# Substitutions in a minibinder against an Actinoplanes BON domain protein

The binder covered a surface of exposed strands, with their neighbouring helices and loops, on a BON domain-containing protein from Actinoplanes. Many of the side chains there were acidic, with hydrophobic and basic ones scattered among them.

Target sequence: MTDEDLAKKVAAELSEDPKVDGSLIDVVADGGEVLLRGTVGTFWQKREAQKAAERVDGVTVVDNIIDVRLLTEHRRADAELRADVLHALSLNGMIPSTVDASADDGTVLLSGTVDLEHQREEAVRIAGNVRGVVDVQNDIFLNPPLTDG

Starting design, a 94-residue minibinder: MSKEEAERRLRRIFRSGGSPREQIRAARRLRERVRRADPMAINVIDAAIEVLRALLGIRSDGFHRPIRFENEEEARAFIRLRREVRREFAEIAR

The two are predicted to dock like this:
């Protein structure tokens, strides 16, 4: 499968995904590695574009440089964004209070520890759905398993 | 800060003997100093952070700062650059 064929398959997958406006996303491939560029309106769309590209056979790595372009009325002060992210995390009963967040110009950094991988993944999903988030960096650590023999 | 200078500073961070968590913090501080600087330097730093995150079991979502390319060949060259950066820093992190 050529790089051009792989890029076309990824572009088709993006077009078919109703969660992503693939018409604003450009795909380039080299050696099974795929670069996504373009513009979407939310971090959630950027994340869904990533997932769609990863589903395509032959893709080994996705480099996602899609620009998340917020409408002006959706931009938020860092303190307000942080508060909303922490509030959203607290409403989910499985995210422990050891998870903390910081915000810088729409980028949210999650930190702390959890016991289960799905708690870490869920925290990212919750944070990414908060209005005004353009990026989520996940530095939540998994606690070591107790089965060290 | 140039791409090459970013790589040099990242090598120091990786070789510092700190934990991956400490190295991520240092790399993020370096990234803050590059704000509005060369986007290639920013993306190199982000690729190195992806390596450190992988050591912590955090799946890379591959998110990076947008870069404008004049043509597809520049975009392909960028893919190759990021591949090489990931390989180098994975080797150092071992």
């Amino acid at each position: 499968m050529t790089d051009e064929d792989l890029a076309k398959k990824v572009a088709a997958e993006l077009s078919e995904d109703p969660k992503v406006d693939g018409s604003l996303i450009d795909v380039v491939a080299d050696g099974g590695e795929v670069l996504l560029r373009g513009t979407v309106g939310t971090f959630w769309q950027k994340r869904e574009a990533q997932k769609a590209a990863e589903r395509v056979d032959g893709v080994t790595v996705v480099d996602n440089i899609i620009d998340v372009r917020l409408l002006t009325e959706h931009r938020r002060a860092d303190a307000e964004l942080r508060a909303d992210v922490l509030h959203a995390l607290s409403l989910n009963g499985m995210i422990p209070s050891t998870v903390d967040a910081s915000a810088d110009d729409g980028t949210v950094l999650l930190s702390g520890t959890v016991d289960l991988e799905h708690q870490r993944e869920e925290a990212v999903r919750i944070a990414g759905n908060v209005r005004g988030v353009v990026d989520v960096q996940n530095d939540i650590f998994l606690n070591p398993p107790l089965t060290d023999g | 800060m140039s791409k090459e200078e970013a790589e040099r500073r990242l090598r120091r961070i990786f070789r510092s003997g700190g934990s991956p968590r400490e190295q991520i913090r240092a790399a993020r501080r370096l990234r803050e100093r590059v704000r509005r600087a060369d986007p290639m330097a920013i993306n190199v730093i982000d690729a190195a952070i992806e390596v450190l995150r992988a050591l912590l079991g955090i799946r890379s979502d591959g998110f990076h700062r947008p870069i404008r390319f004049e043509n597809e060949e520049e975009a392909r060259a960028f893919i190759r650059l990021r591949r090489e950066v990931r390989r180098e820093f994975a080797e150092i992190a071992r």

All structures and effects on binding came from computational prediction and were not measured. Each round altered the best design so far and was compared with it.

## Round 1: glycine 57 to phenylalanine

Changing glycine 57 to phenylalanine was predicted to weaken binding greatly. Gly57, in the binder loop after helix 3, had hydrogen-bonded through its backbone to target Arg120. The variant had no reliable bound structure. The loop may have needed glycine's flexibility or lacked room for a ring.

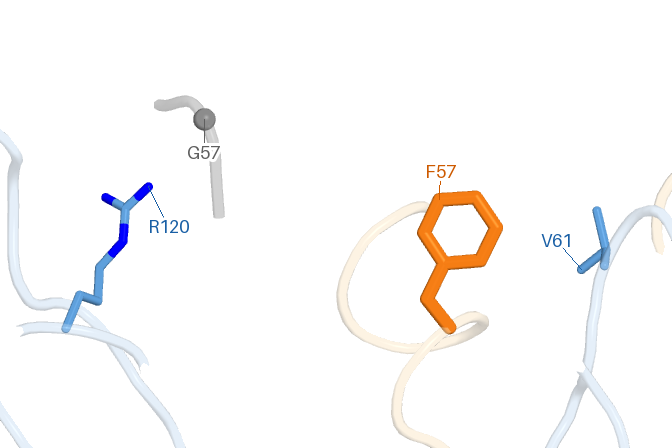
Glycine 57 to phenylalanine, laid onto the earlier pose near target Val61 and Arg120, with the old side chain gray, the new one orange and target residues blue. In every panel, a dashed line is a polar contact in that particular model; some don't hold up in repeat predictions, and the text doesn't count them.

## Round 2: leucine 56 to glycine and alanine 75 to methionine

Leucine 56 to glycine with alanine 75 to methionine seemed to diminish predicted affinity sharply. Leu56, in binder helix 3, had rested on target Phe141, and Ala75, in helix 4, on target Val28. The pair could not be placed confidently on the target. Either the lost hydrophobic contact or the added bulk could have been responsible.

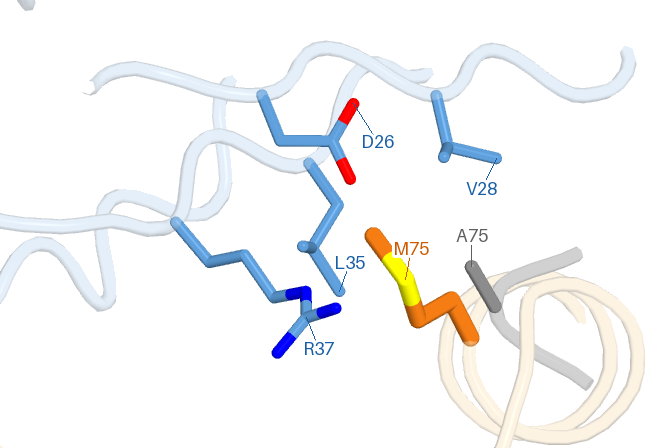
Alanine 75 to methionine, with target Asp26, Val28, Leu35 and Arg37.

## Round 3: isoleucine 58 to glycine and glycine 62 to serine

Isoleucine 58 to glycine with glycine 62 to serine yielded a binder expected to grip about as firmly as the best design so far, and was not kept. In the binder loop, Ile58 had lain against target Arg120, Asn138 and Asp139, whereas Gly58 only grazed Glu117 and Arg120. Ser62 lost glycine's backbone hydrogen bond to target Asn64 and merely brushed Gln50. These contacts appeared dispensable.

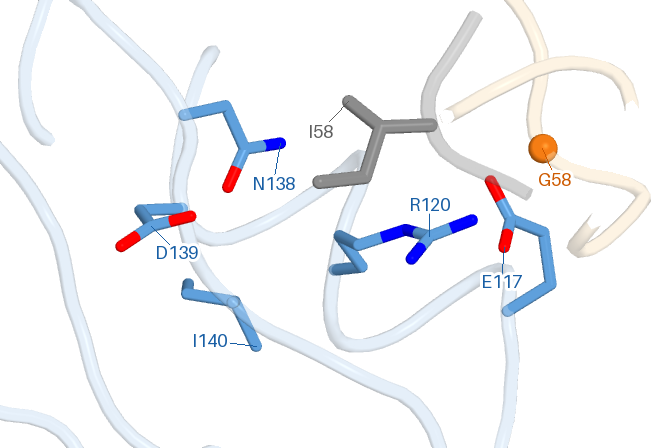
Isoleucine 58 to glycine, with target Glu117, Arg120, Asn138, Asp139 and Ile140.

## Round 4: arginine 76 to serine

Arginine 76 to serine weakened predicted binding. From binder helix 4, Arg76 had formed a salt bridge with target Asp3 and a hydrogen bond to the Ala29 backbone. Serine, short and uncharged, made neither, which probably explained the cost. Binder Phe63 also slipped away from target Phe43 and Lys46.

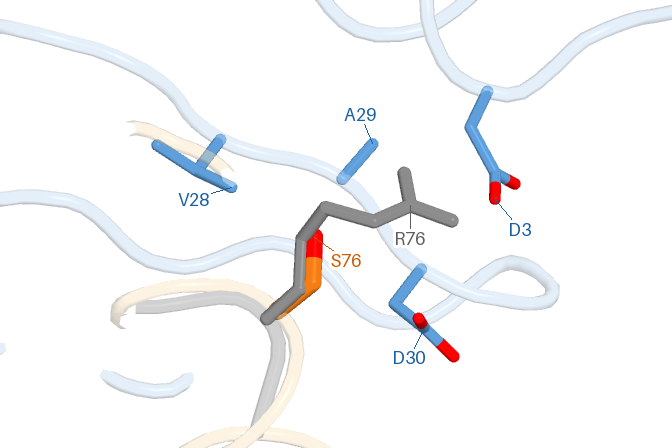
Arginine 76 to serine, with target Asp3, Val28, Ala29 and Asp30.

## Round 5: arginine 28 to glutamine and phenylalanine 69 to tryptophan

Arginine 28 to glutamine with phenylalanine 69 to tryptophan appeared to cut computed affinity severely. Arg28, in binder helix 2, had touched target Leu109, hydrogen-bonded to Gln137 and paired with Asp139. Binder loop residue Phe69 had covered target Leu35 and Ile65. No dependable complex emerged, and this round could not separate the lost charge from the larger ring.

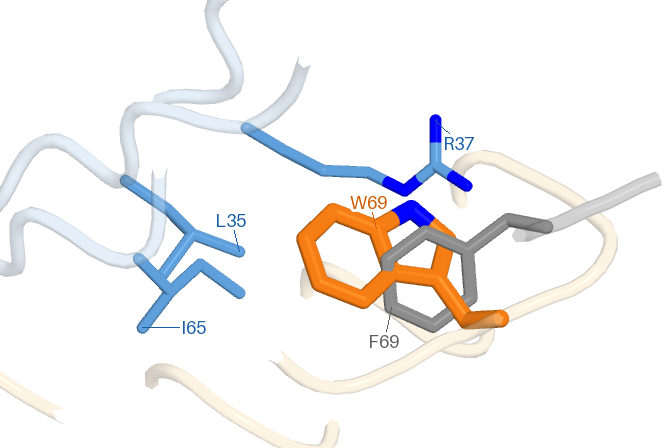
Phenylalanine 69 to tryptophan, with target Leu35, Arg37 and Ile65.

## Round 6: alanine 75 to lysine

Alanine 75 to lysine gave a binder predicted to hold far less firmly, with no trustworthy binding arrangement. Alanine's methyl group had sat against target Val28. Both long replacements tried here accompanied large losses, suggesting that helix 4 lay too close to the target to admit them.

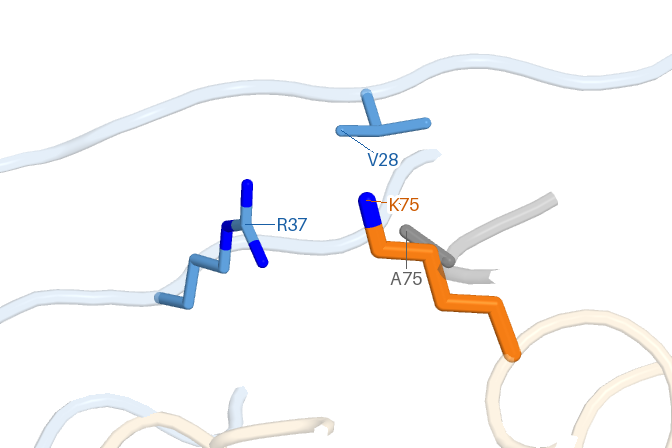
Alanine 75 to lysine, laid onto the earlier pose beside target Val28 and Arg37.

## Round 7: glycine 57 to tryptophan

The modelled effect of glycine 57 to tryptophan was to weaken binding greatly. As with phenylalanine, the arrangement in which the loop backbone bonded to target Arg120 gave way to an uncertain one. Aromatic bulk seemed unsuitable here, and the starting design remained the best design so far.

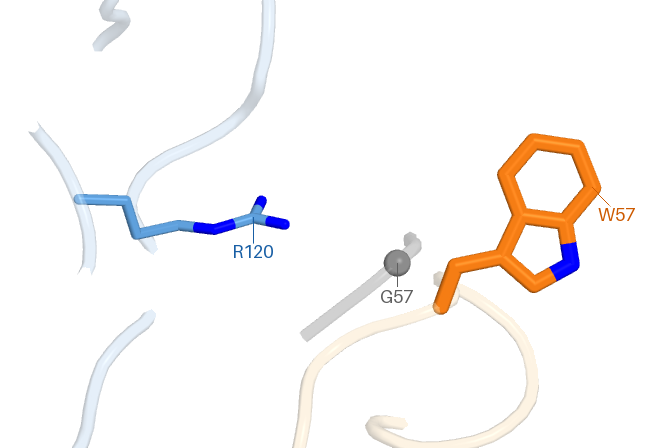
Glycine 57 to tryptophan, laid onto the earlier pose beside target Arg120.

## Round 8: arginine 21 to glutamate and phenylalanine 78 to arginine

Arginine 21 to glutamate with phenylalanine 78 to arginine seemed to enhance predicted affinity, and both were carried forward. Position 21, in binder helix 2, touched target Phe141 before and after. In helix 4, Arg78 preserved phenylalanine's contact with target Leu35 and added a salt bridge to Asp63. Binder Glu50 also no longer sat close to that like-charged aspartate. Better charge matching was a plausible cause, although neither substitution was tested alone.

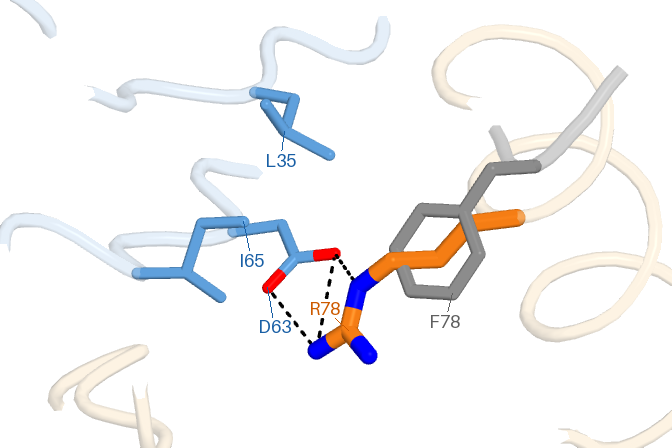
Phenylalanine 78 to arginine, with target Leu35, Asp63 and Ile65.

## Round 9: asparagine 43 to serine

Asparagine 43 to serine yielded a binder expected to grip more firmly, and it became the best design so far. Neither side chain, in binder helix 3, touched the target consistently. Elsewhere, binder Arg59 gained a salt bridge to target Glu121 and Arg76 settled on target Val28, while binder Phe69 left target Leu35. Any benefit was presumably indirect.

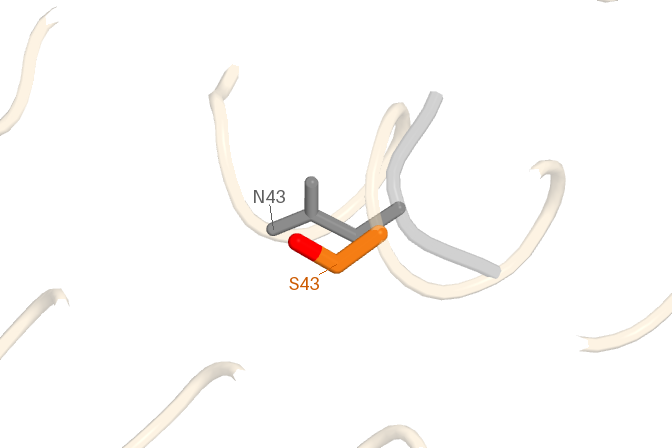
Asparagine 43 to serine, with no target residue close enough to be drawn.

## Round 10: arginine 28 to glutamine

Arginine 28 to glutamine, now alone, left predicted binding essentially as it was and was not kept. Gln28 gave up the hydrogen bond to target Gln137 and the salt bridge to Asp139. Binder Arg53 lost its bridge to Asp139 too, but Arg25 formed one, perhaps compensating. This cast suspicion on Trp69 in round 5, although the parent design had since changed.

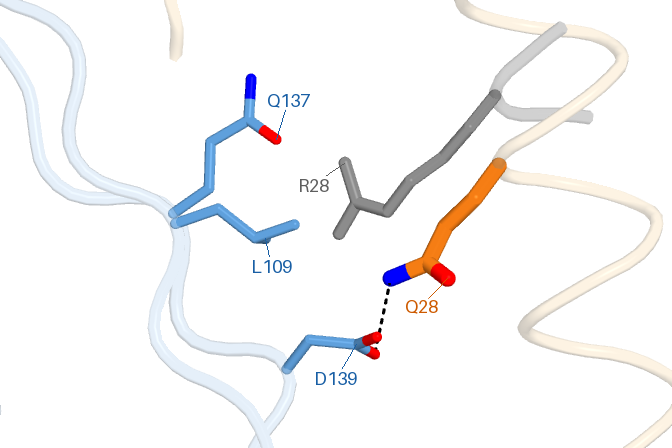
Arginine 28 to glutamine, with target Leu109, Gln137 and Asp139.

## Round 11: arginine 78 to threonine

Arginine 78 to threonine seemed to diminish modelled affinity sharply. Thr78 scarcely reached target Leu35 and could not pair with Asp63, which again had binder Glu50 close by. Several polar contacts in the binder loop also disappeared. Losing both reach and positive charge probably accounted for the drop.

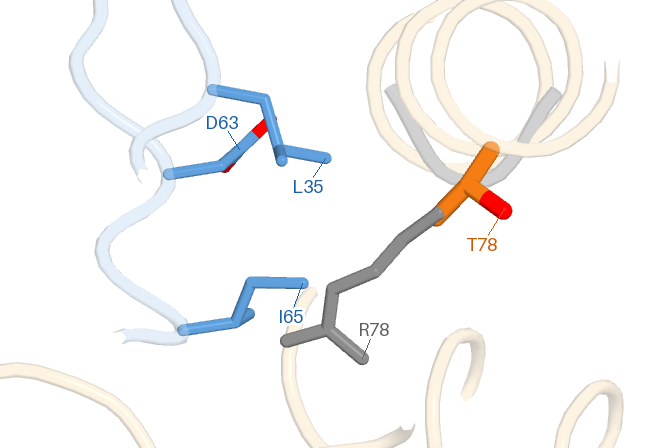
Arginine 78 to threonine, with target Leu35, Asp63 and Ile65.

## Round 12: glycine 62 to glutamine

Glycine 62 to glutamine produced a binder predicted to hold just about as firmly, and was set aside. Like serine earlier, Gln62 lost the backbone bond to target Asn64 and only skimmed Gln50. Binder Asp61 lost its bond to Gln50, while Phe63 gained a backbone bond to target Gln137. This stretch of loop apparently could rearrange at little cost.

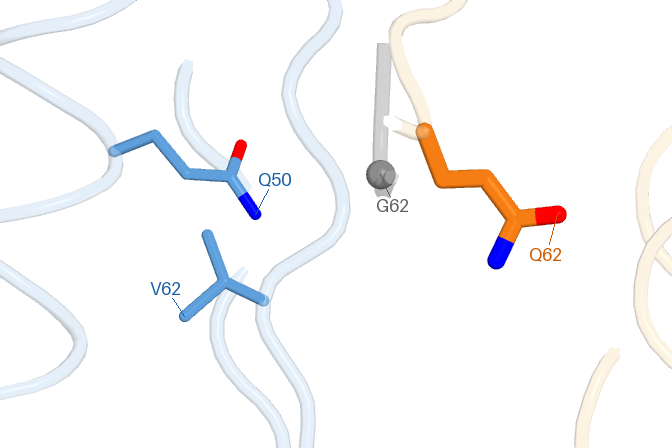
Glycine 62 to glutamine, with target Gln50 and Val62.

## Round 13: arginine 80 to methionine

Arginine 80 to methionine made no clear difference to computed binding and was not adopted. Arg80, in helix 4, had formed a salt bridge with target Asp30, which Met80 hardly contacted. Binder Arg83 also paired with Asp30, possibly making Arg80 redundant.

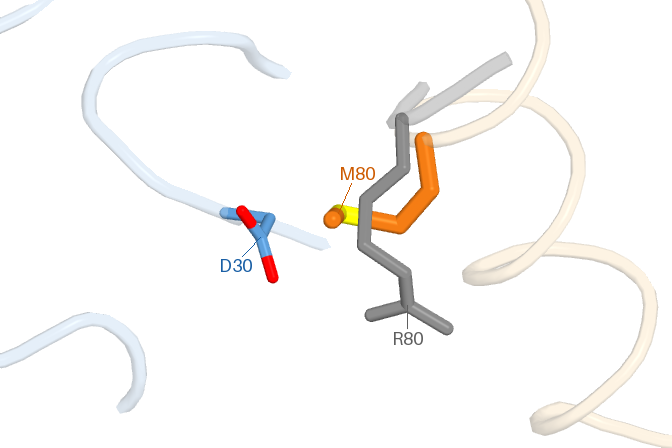
Arginine 80 to methionine, with target Asp30.

## Round 14: isoleucine 24 to leucine and arginine 78 to tyrosine

Isoleucine 24 to leucine with arginine 78 to tyrosine appeared to reduce predicted affinity greatly. In binder helix 2, Leu24 lay against target Asp139 and Phe141, which isoleucine had only brushed. Tyr78 covered target Leu35 and Ile65 but lacked the salt bridge to Asp63. The extra packing may not have made up for the missing charge, though the pairing left the cause open.

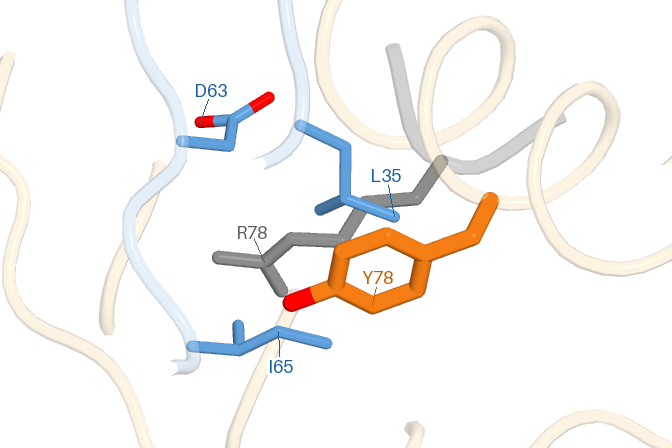
Arginine 78 to tyrosine, with target Leu35, Asp63 and Ile65.

## Round 15: arginine 28 to tyrosine and proline 66 to lysine

Arginine 28 to tyrosine with proline 66 to lysine yielded a binder expected to grip far less firmly. Tyr28 traded polar bonds with target Gln137 and Asp139 for packing against Asp139 and Phe141. In the binder loop, Lys66 retained proline's contact with target Asp67 and added a salt bridge. The contacts did not explain so large a loss, since glutamine had shed the same polar bonds harmlessly. Tyrosine's bulk or the loss of proline's rigidity may have mattered.

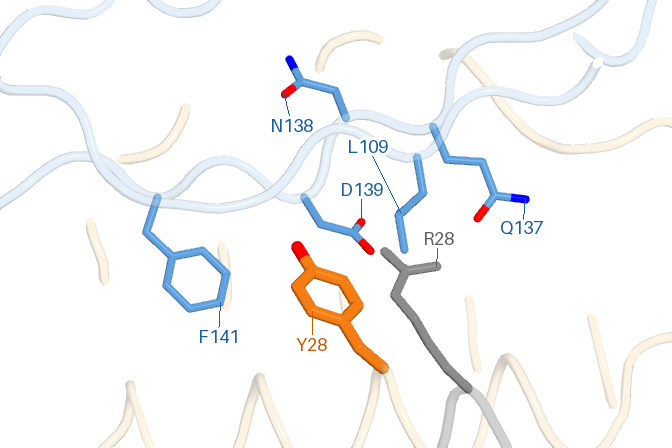
Arginine 28 to tyrosine, with target Leu109, Gln137, Asn138, Asp139 and Phe141.

## Round 16: phenylalanine 63 to methionine

Phenylalanine 63 to methionine left predicted binding about the same and was not retained. Both side chains reached from the binder loop into a site lined by target Phe43, Lys46, Arg47, Gln50 and Asn64. A flexible hydrophobic chain apparently filled it as well as a ring did.

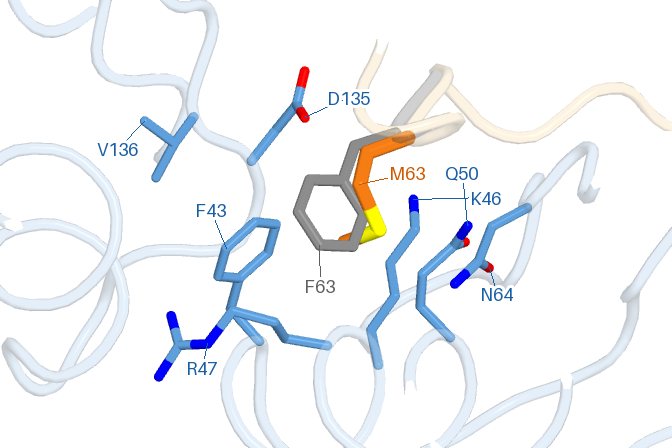
Phenylalanine 63 to methionine, with target Phe43, Lys46, Arg47, Gln50 and Asn64.

## Round 17: isoleucine 24 to leucine

Isoleucine 24 to leucine, on its own, seemed to enhance computed affinity and was carried forward. Leu24 rested against target Asp139, where isoleucine had made only glancing contact. Leucine branches farther from the backbone and favors helices, and either property could have helped. The result pointed to Tyr78 as the liability in round 14.

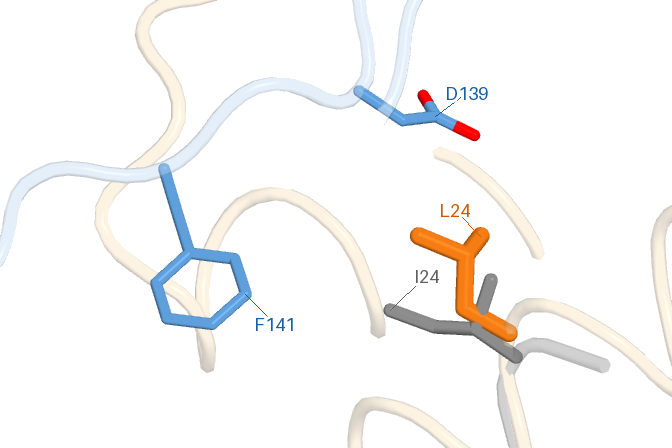
Isoleucine 24 to leucine, with target Asp139 and Phe141.

## Round 18: aspartate 61 to glutamine and histidine 64 to serine

Aspartate 61 to glutamine with histidine 64 to serine, both in the binder loop, gave a design predicted to hold less firmly, and was dropped. Ser64 kept histidine's hydrogen bonds to target Lys46, Asp63 and Asn64. Gln61 lost the backbone bond to target Gln50 and only grazed Val124. That bond had been lost without penalty in rounds 3 and 12, so the contacts left the decline unexplained.

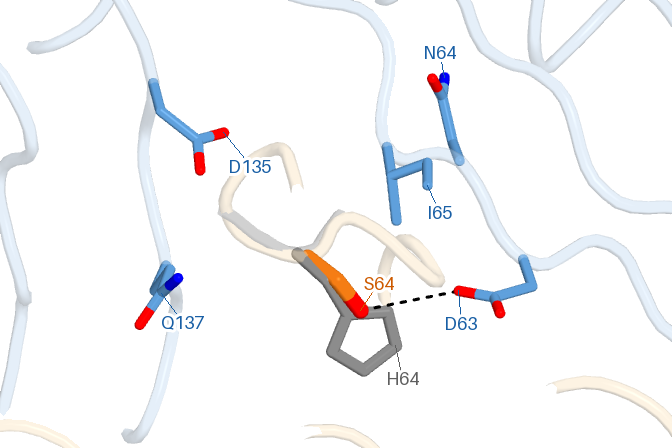
Histidine 64 to serine, with target Asp63, Asn64, Ile65, Asp135 and Gln137.

## The final design

The best design overall came from round 17 and carried arginine 21 to glutamate, isoleucine 24 to leucine, asparagine 43 to serine and phenylalanine 78 to arginine. It was predicted to bind far better than the starting design, with a confidently modelled interface.

Final sequence: MSKEEAERRLRRIFRSGGSPEEQLRAARRLRERVRRADPMAISVIDAAIEVLRALLGIRSDGFHRPIRFENEEEARARIRLRREVRREFAEIAR

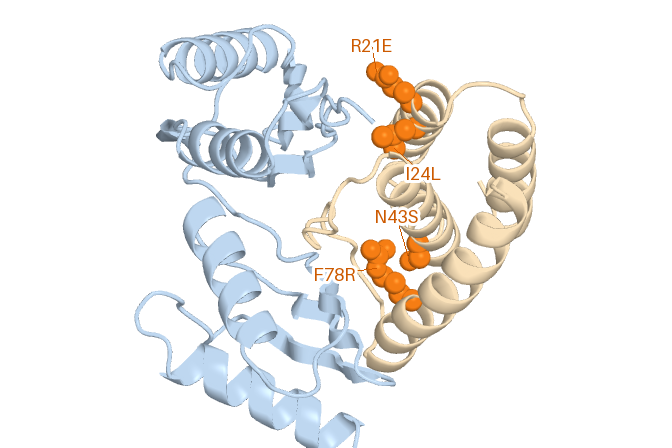
The final complex, with the target pale blue, the binder pale orange and the side chains that differ from the start as orange spheres.

## What the target wanted from a binder

The predictions favored an arginine-rich helix 4 over the target's acidic strands. Binder Arg78 combined packing on target Leu35 with a salt bridge to Asp63, and Arg76 reached the target's Ala29 backbone. Binder Arg82, Arg83 and Arg86 paired with target carboxylates among Asp30, Glu33 and Asp63, while Ile79 supplied hydrophobic packing, though these positions went untested.

In the binder loop, the predictions accepted phenylalanine or methionine at position 63, against the target helix bearing Phe43. Near target Asp139, they preferred leucine to isoleucine at binder position 24. Away from the interface, they favored serine at binder position 43. Binder positions 28, 62 and 80 each tolerated a substitution that removed polar contacts.

The predictions favored keeping binder Gly57 and Ala75 small, and avoiding aromatic rings at 57, long chains at 75, serine at 76, and threonine or tyrosine at 78. Changes to binder Leu56, Asp61, His64, Pro66 and Phe69, and tyrosine at 28, fared poorly but were tried only in pairs, so the case against each remained tentative.